Reading the interface between a nanobody and a CheX-like protein

The target, a bacterial chemotaxis phosphatase CheX-like domain-containing protein: MRHSVQEQLCSTFSEVVEKLTFMFGEVVPKDEARAPGRLFTQASMSFTGDLAGTLSVAVPSDTTAEIAANILGIEPEDIESEAMMNDALAEMLNVVCGHVIMAMVGADADFQLQTPVTDYVSEQQYDHMMASDDYATLLLDENPVFLGLILES

The starting binder, a nanobody (VHH): QLQLVETGGGLVKPGGSLRLSCVVSGFLVIVVNMAWVRQAPGKELEWVSDINPLNGEIYYADSVKGRFTISTDNAKNTLYLQMSSLKPEDTAVYYCARLRPNDRHSIKMWGQGTQVTVSS

In silico complex, binder last:
Amino acid sequence: MRHSVQEQLCSTFSEVVEKLTFMFGEVVPKDEARAPGRLFTQASMSFTGDLAGTLSVAVPSDTTAEIAANILGIEPEDIESEAMMNDALAEMLNVVCGHVIMAMVGADADFQLQTPVTDYVSEQQYDHMMASDDYATLLLDENPVFLGLILES
Amino acid sequence: QLQLVETGGGLVKPGGSLRLSCVVSGFLVIVVNMAWVRQAPGKELEWVSDINPLNGEIYYADSVKGRFTISTDNAKNTLYLQMSSLKPEDTAVYYCARLRPNDRHSIKMWGQGTQVTVSS
């Protein structure tokens, strides 16, 4: 049922992220994204309007400095804090979310985005993302990434 | 470019069938509420059917229940109206419409329409 939605989500995410970070995204089966013992950082946000729901991205916490430097367009040594890394991840999600909504409902979409929230992924949330069809798995320059979208009626 | 293009209209005898198609460009048909509306000569616009793809709810006007079926095809990004047991009173221009969220009777955009004529 959600194949065309998930295809559009992953395609849009990969296009936006490639432009922001110059990192290449490849959709993979869940088994190829399995990362036992890895800690993940998740950014999530809600949106309302012509389309309503929640978008999230989770990346390995140990790769956030590289991802953040690429997103911010700065050198890795200029990443001075975890807050700076989390802000970069949140900004990436904000850009992705706007593009996802417009790709799904058109360039004339009316929507409002809630400020993204970041947090570490619990073992329970990791197991949920591995099991749920609401989450796609990608490799972003060989880093496992979870991409979740939940639409509300 | 946002666009709705209706096809499939024509002349058909009473009791016949037609399948209307609405090819959608610029947004995904499955994430928005879509409708078929029609206007017979000299008459006001009539709501025929609509579909909410997120919860699967479908509505039909009493005048077409049991004879018309609305559906979508994700791969072709297309809305359909299968019409059977057609009657002369089904003669109208049929329009594909995209609805605003949370307002079933509010049209955000519609196409140019396709003529259906049911006559002996």

The target site combines helical residues such as Val5, Gln8, Met104 and Val105 with the strand residues Leu51, Asp110 and Leu151. Loops contribute Arg2, Gly49, Asp50, Asp108 and Ser153, so the surface offers both hydrophobic and charged partners. Numbering is sequential along each chain and follows no antibody scheme. All structures and binding outcomes here are computed predictions, not assay measurements.

Each step mutates the current lead, the best design so far, beginning with the starting binder.

1. Q: What does Gly26Met do in the binder's CDR1? A: It gives a far poorer predicted binder. Glycine only grazes target Val105 and Gly106, and with methionine the nanobody cannot be placed reliably. The loop may need glycine's small size or its backbone freedom.

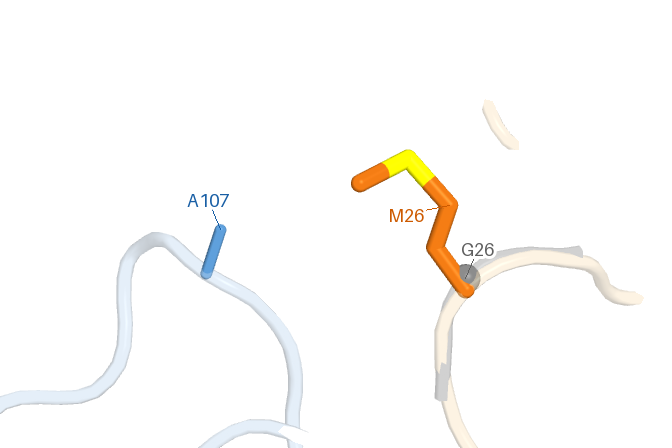
Gly26Met overlaid on the lead's pose near target Ala107, with the old side chain gray, the new one orange and target residues blue. The close-ups each come from a single predicted structure, whose polar contacts are dashed; a bond that most other predictions lack is treated as absent in the text.

2. Q: How do Arg98Tyr and Pro101His fare together in CDR3? A: The pair is far inferior by the score. In the lead, Arg98 hydrogen-bonds to the backbone of target Val105, and Pro101 rests against target Asp50. The variant has no dependable binding geometry, and neither mutation can be blamed separately.

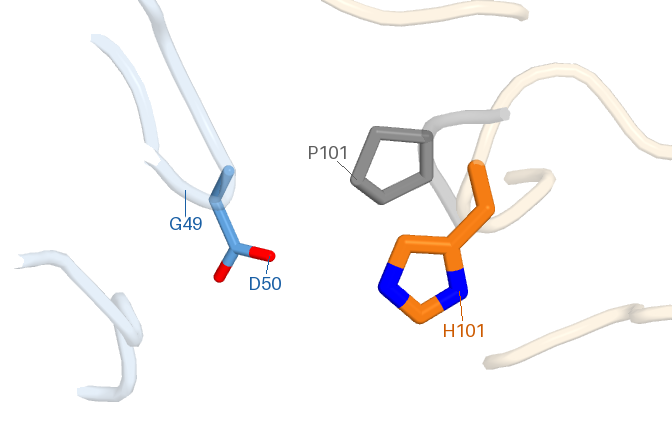
Pro101His overlaid on the lead's pose, with target Gly49 and Asp50.

3. Q: What follows from Phe27Ile in CDR1? A: It is predicted to be strongly deleterious. The phenylalanine lies against target Val105, whereas the isoleucine variant finds no convincing placement. Both side chains are hydrophobic, which suggests that the flat ring supplies a fit that a branched chain cannot.

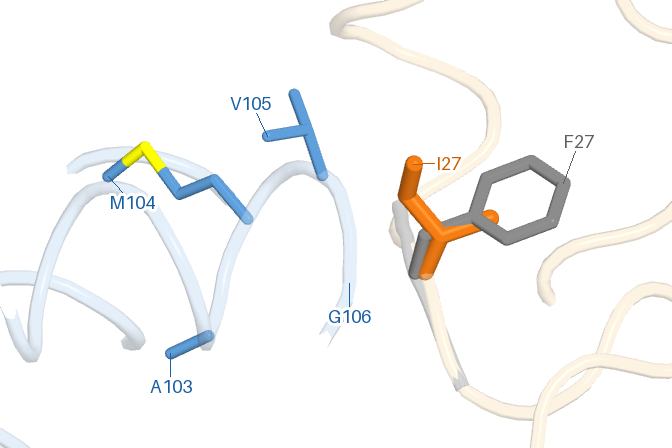
Phe27Ile overlaid on the lead's pose, with target Ala103 to Gly106.

4. Q: What about Arg98Asn alone? A: Predicted binding is far poorer. The modelled complex becomes uncertain, with no clear replacement for arginine's hydrogen bond to target Val105. Asparagine can also donate hydrogen bonds, but it is uncharged and probably too short to reach that backbone.

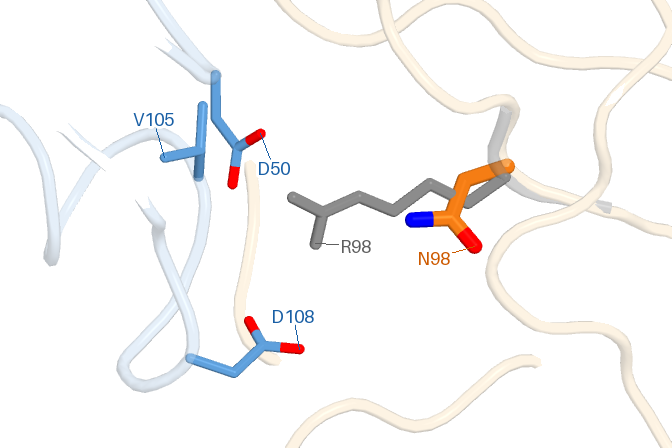
Arg98Asn overlaid on the lead's pose, with target Asp50, Val105 and Asp108.

5. Q: How does Leu28Ala in CDR1 compare? A: By the score, it is far inferior. Leucine nestles against target Gln8 and Met104 and forms a backbone-to-backbone hydrogen bond with Met104. Alanine has the same backbone groups yet yields no reliable complex, so the larger side chain probably helps seat this segment.

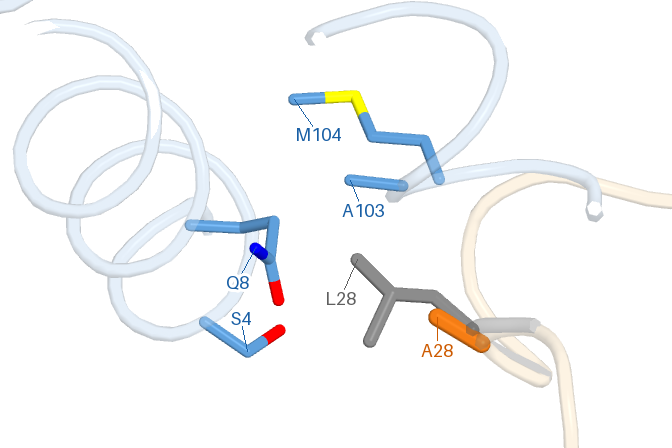
Leu28Ala overlaid on the lead's pose, with target Ser4, Gln8, Ala103 and Met104.

6. Q: What happens when Arg98Tyr accompanies Lys108Arg in CDR3? A: The result is a much poorer predicted binder. The lead's Lys108 forms a salt bridge with target Asp50, while its Arg98 bonds to target Val105. Position 108 stays positive, but the variant is modelled too uncertainly to trace either contact or apportion the loss.

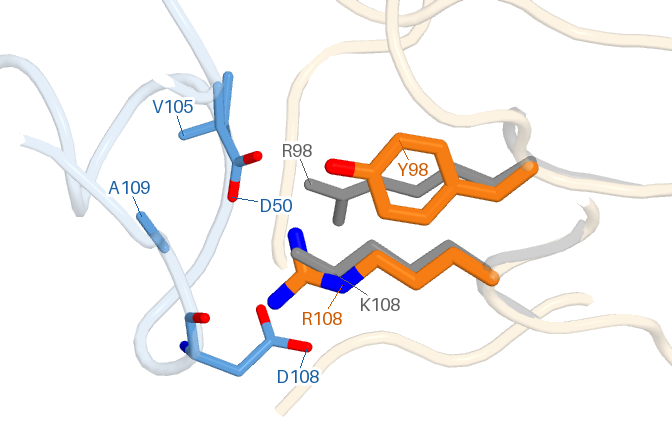
Lys108Arg and Arg98Tyr overlaid on the lead's pose, with target Asp50, Val105 and Asp108.

7. Q: And Arg98His? A: This mutation is predicted to be highly deleterious, and it leaves the binder without a settled position. Histidine is shorter than arginine and mostly uncharged at neutral pH. As in step 4, reach toward target Val105, positive charge or both seem to matter.

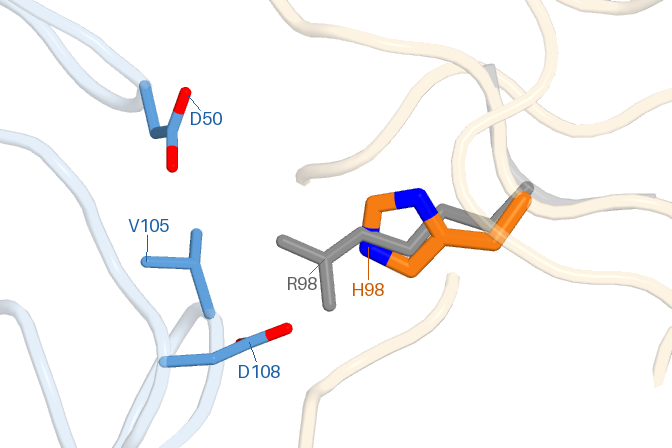
Arg98His overlaid on the lead's pose, with target Asp50, Val105 and Asp108.

8. Q: What comes of Val29Leu in CDR1 with Leu54Asn in CDR2? A: Together they are predicted to be about neutral and are not kept. Neither residue at 29 touches the target consistently. Leu54 meets target Leu151 and Ser153, while asparagine retains only Ser153. A new hydrogen bond from the backbone of binder Pro53 to target Arg2 may offset that loss.

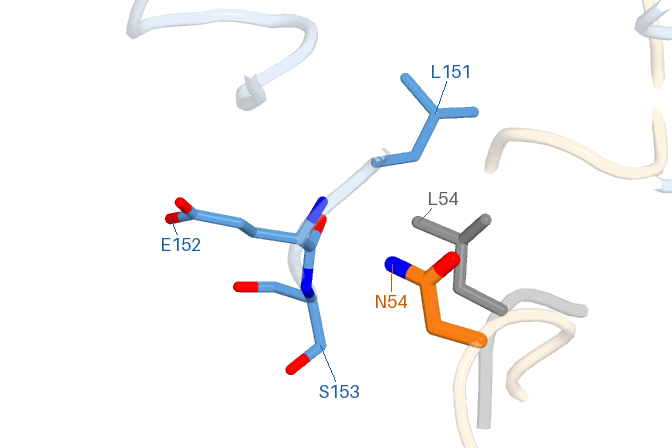
Leu54Asn with target Leu151, Glu152 and Ser153.

9. Q: What is the effect of Val32Ala in CDR1? A: The score is about level, so the current lead stays. Alanine gives up valine's contact with target Val105, while binder Ile30 comes to rest on target Val5. The lost contact may be minor, or the new one may compensate.

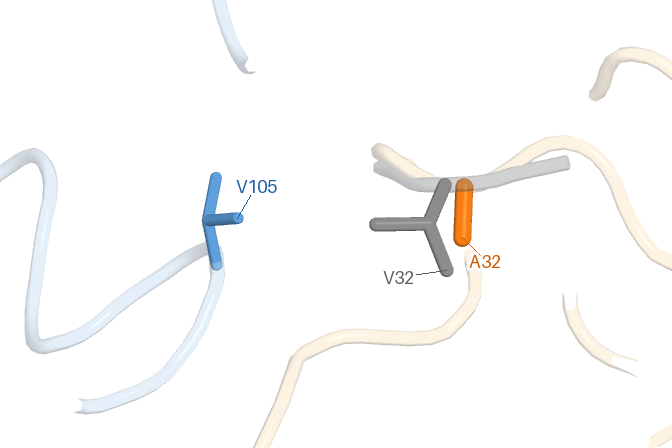
Val32Ala with target Val105.

10. Q: How does Phe27Tyr fare? A: It is predicted to be roughly neutral and is not carried forward. Tyrosine lies against target Val105 as phenylalanine does. Set beside step 3, this suggests that the aromatic ring matters and the added hydroxyl is tolerated.

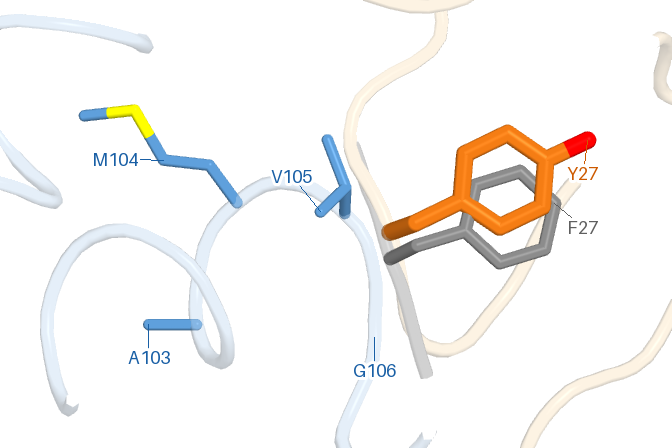
Phe27Tyr with target Ala103 to Gly106.

11. Q: What does Pro101Ser do? A: It makes a far poorer predicted binder. Proline leans on target Asp50, but the serine variant cannot be docked with confidence. Serine may surrender proline's packing and rigidity without being long enough to offer another contact.

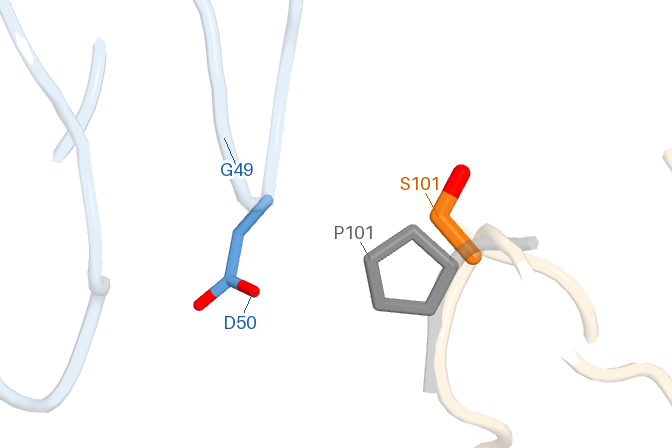
Pro101Ser overlaid on the lead's pose, with target Gly49 and Asp50.

12. Q: How do Val31Tyr in CDR1 and Leu54Val perform together? A: They are far inferior by the score. Val31 fits against target Leu51 and Met104, and Leu54 against target Leu151 and Ser153. The variant's placement is unreliable. Tyrosine might crowd the hydrophobic patch, or valine might fall short of it, but the pair cannot tell us which.

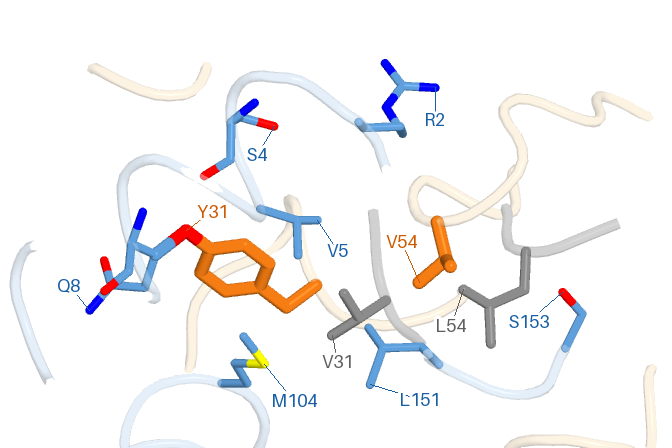
Val31Tyr and Leu54Val with target residues including Gln8, Met104, Leu151 and Ser153.

13. Q: What if Phe27Ile is joined by Pro53Ile in CDR2? A: The combination is predicted to be strongly deleterious. The ring that meets target Val105 is gone, and no trustworthy complex emerges. Pro53 has no consistent target contact in the lead, and since Phe27Ile alone is already very costly, its role stays unclear.

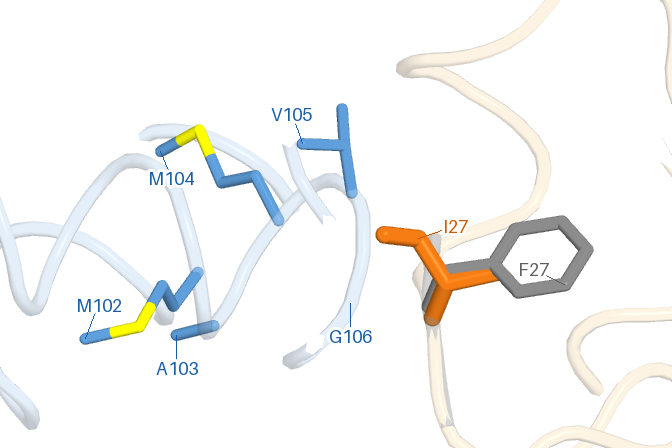
Phe27Ile overlaid on the lead's pose, with target Met102 to Gly106.

14. Q: What does Pro101Arg do? A: It gives a far better predicted binder, which becomes the current lead. Where proline rests on target Asp50, arginine hydrogen-bonds to the backbone of target Gly49. Its length and positive charge plausibly suit this acidic loop. Elsewhere, binder Ile30 gains contact with target Val5, and the backbone of binder Pro53 bonds to target Arg2.

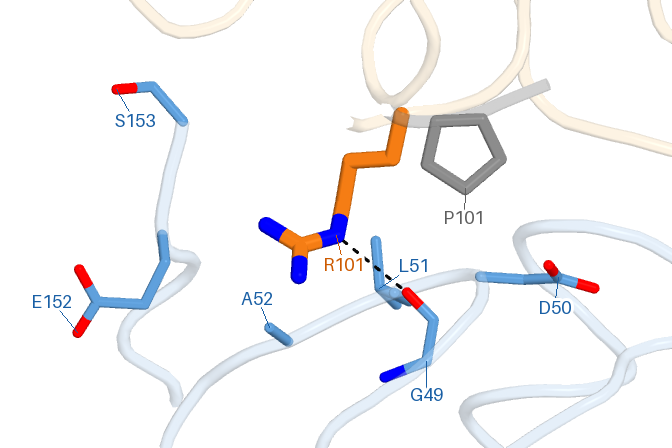
Pro101Arg with target Gly49 to Ala52, Glu152 and Ser153.

15. Q: How do Phe27Tyr and Leu54Gln compare with this lead? A: By the score they are far inferior, so both are dropped. Tyr27 keeps the contact with target Val105. Gln54 exchanges packing against target Leu151 and Ser153 for a backbone hydrogen bond to target Arg2, and binder Asn55 loses touch with Ser153. Step 10 points suspicion at glutamine, although it uses an earlier lead. Losing Ser153 may be what separates this result from step 8.

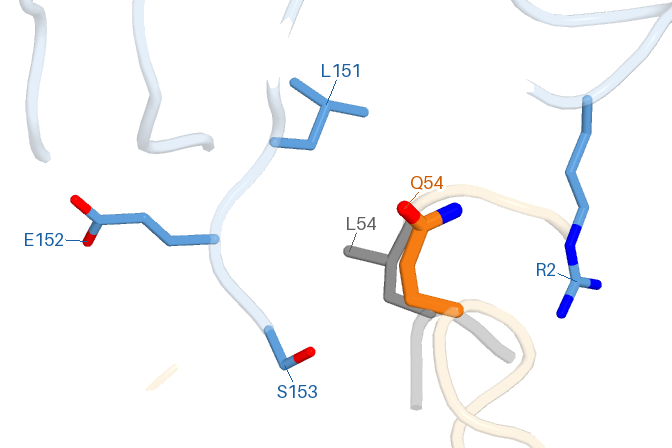
Leu54Gln with target Arg2 and Leu151 to Ser153.

16. Q: What comes of Arg98Lys with Ile107Val in CDR3? A: The pair is predicted to be beneficial, and both join the current lead. Lysine preserves the hydrogen bond to target Val105 and adds a salt bridge to target Asp108. Neither residue at binder position 107 makes steady contact. Binder Leu2 also meets target Asp108, binder Asn74 hydrogen-bonds to target Ser4, and binder Arg100 forms a salt bridge with target Asp110. Lysine's chemistry offers a plausible explanation, but neither mutation is tested alone.

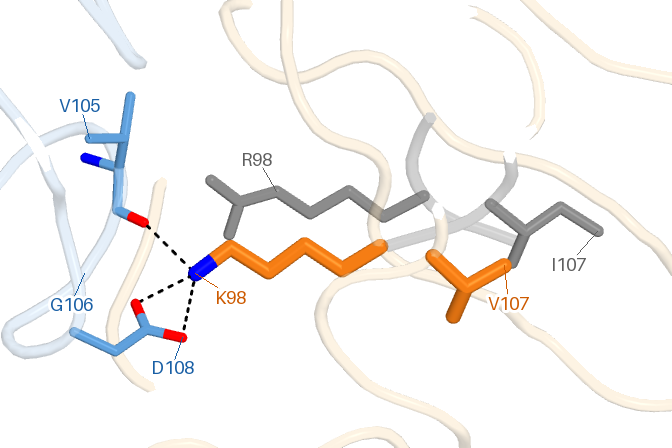
Arg98Lys and Ile107Val with target Val105, Gly106 and Asp108.

17. Q: What is the effect of Phe27Ser? A: The variant is a much poorer predicted binder, so phenylalanine stays. With a small polar side chain replacing the ring against target Val105, the complex loses any well-defined arrangement. This strengthens the inference that position 27 needs an aromatic residue.

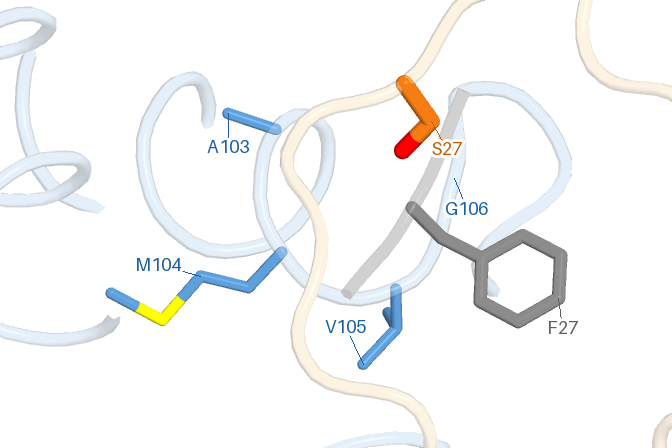
Phe27Ser overlaid on the lead's pose, with target Ala103 to Gly106.

18. Q: How does Ile30Ala in CDR1 fare? A: It is superior by the score and is kept. Alanine sheds isoleucine's packing against target Arg2 and Val5 but retains the backbone hydrogen bond to Arg2. Binder Leu28 now reaches target Val5 and binder Arg101 bonds to the backbone of target Ser153, while binder Asn74 loses its bond to target Ser4. Less bulk may let the surrounding loops settle more favorably.

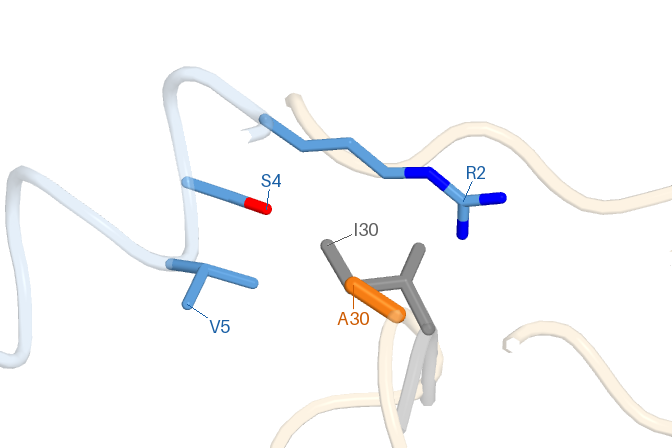
Ile30Ala with target Arg2, Ser4 and Val5.

The best design of the series carries Ile30Ala, Arg98Lys, Pro101Arg and Ile107Val. It is a far better predicted binder than the start, and its interface is modelled with confidence.

Its sequence: QLQLVETGGGLVKPGGSLRLSCVVSGFLVAVVNMAWVRQAPGKELEWVSDINPLNGEIYYADSVKGRFTISTDNAKNTLYLQMSSLKPEDTAVYYCAKLRRNDRHSVKMWGQGTQVTVSS

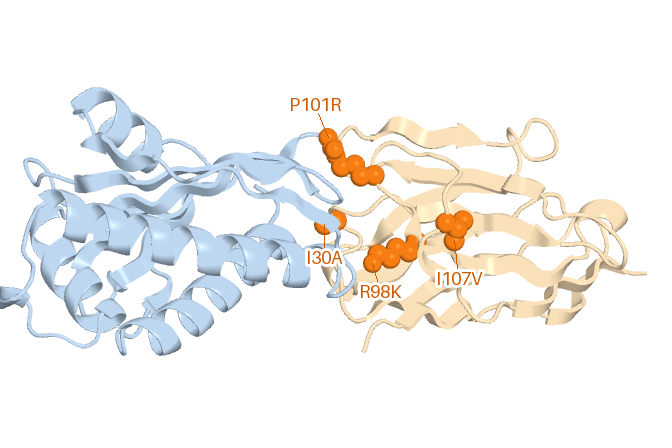
The whole final complex, with the target pale blue, the binder pale orange and side chains that differ from the start as orange spheres.

For this target, the predictions favor a hydrophobic CDR1 supported by a positively charged CDR3. In CDR1, that means an aromatic ring at 27 against target Val105, leucine at 28 against target Val5, Gln8 and Met104, glycine at 26 and a small residue at 30. Binder Val31 and Leu54 cover the patch around target Leu51, Leu151 and Ser153, though the evidence on their replacements comes only from paired mutations.

In CDR3, the predictions favor long, positive side chains that reach backbone oxygens and acidic residues. These are lysine or arginine at 98 toward target Val105, and arginine at 101 toward target Gly49 and Ser153. Binder Lys108, never mutated alone, pairs with target Asp50 and Asp110 in the final model.

The predictions argue against methionine at 26, isoleucine or serine at 27, alanine at 28, shorter neutral residues at 98 and serine at 101. More tentatively, they also disfavor added bulk at 31 and changes at 54 that give up contact with target Ser153.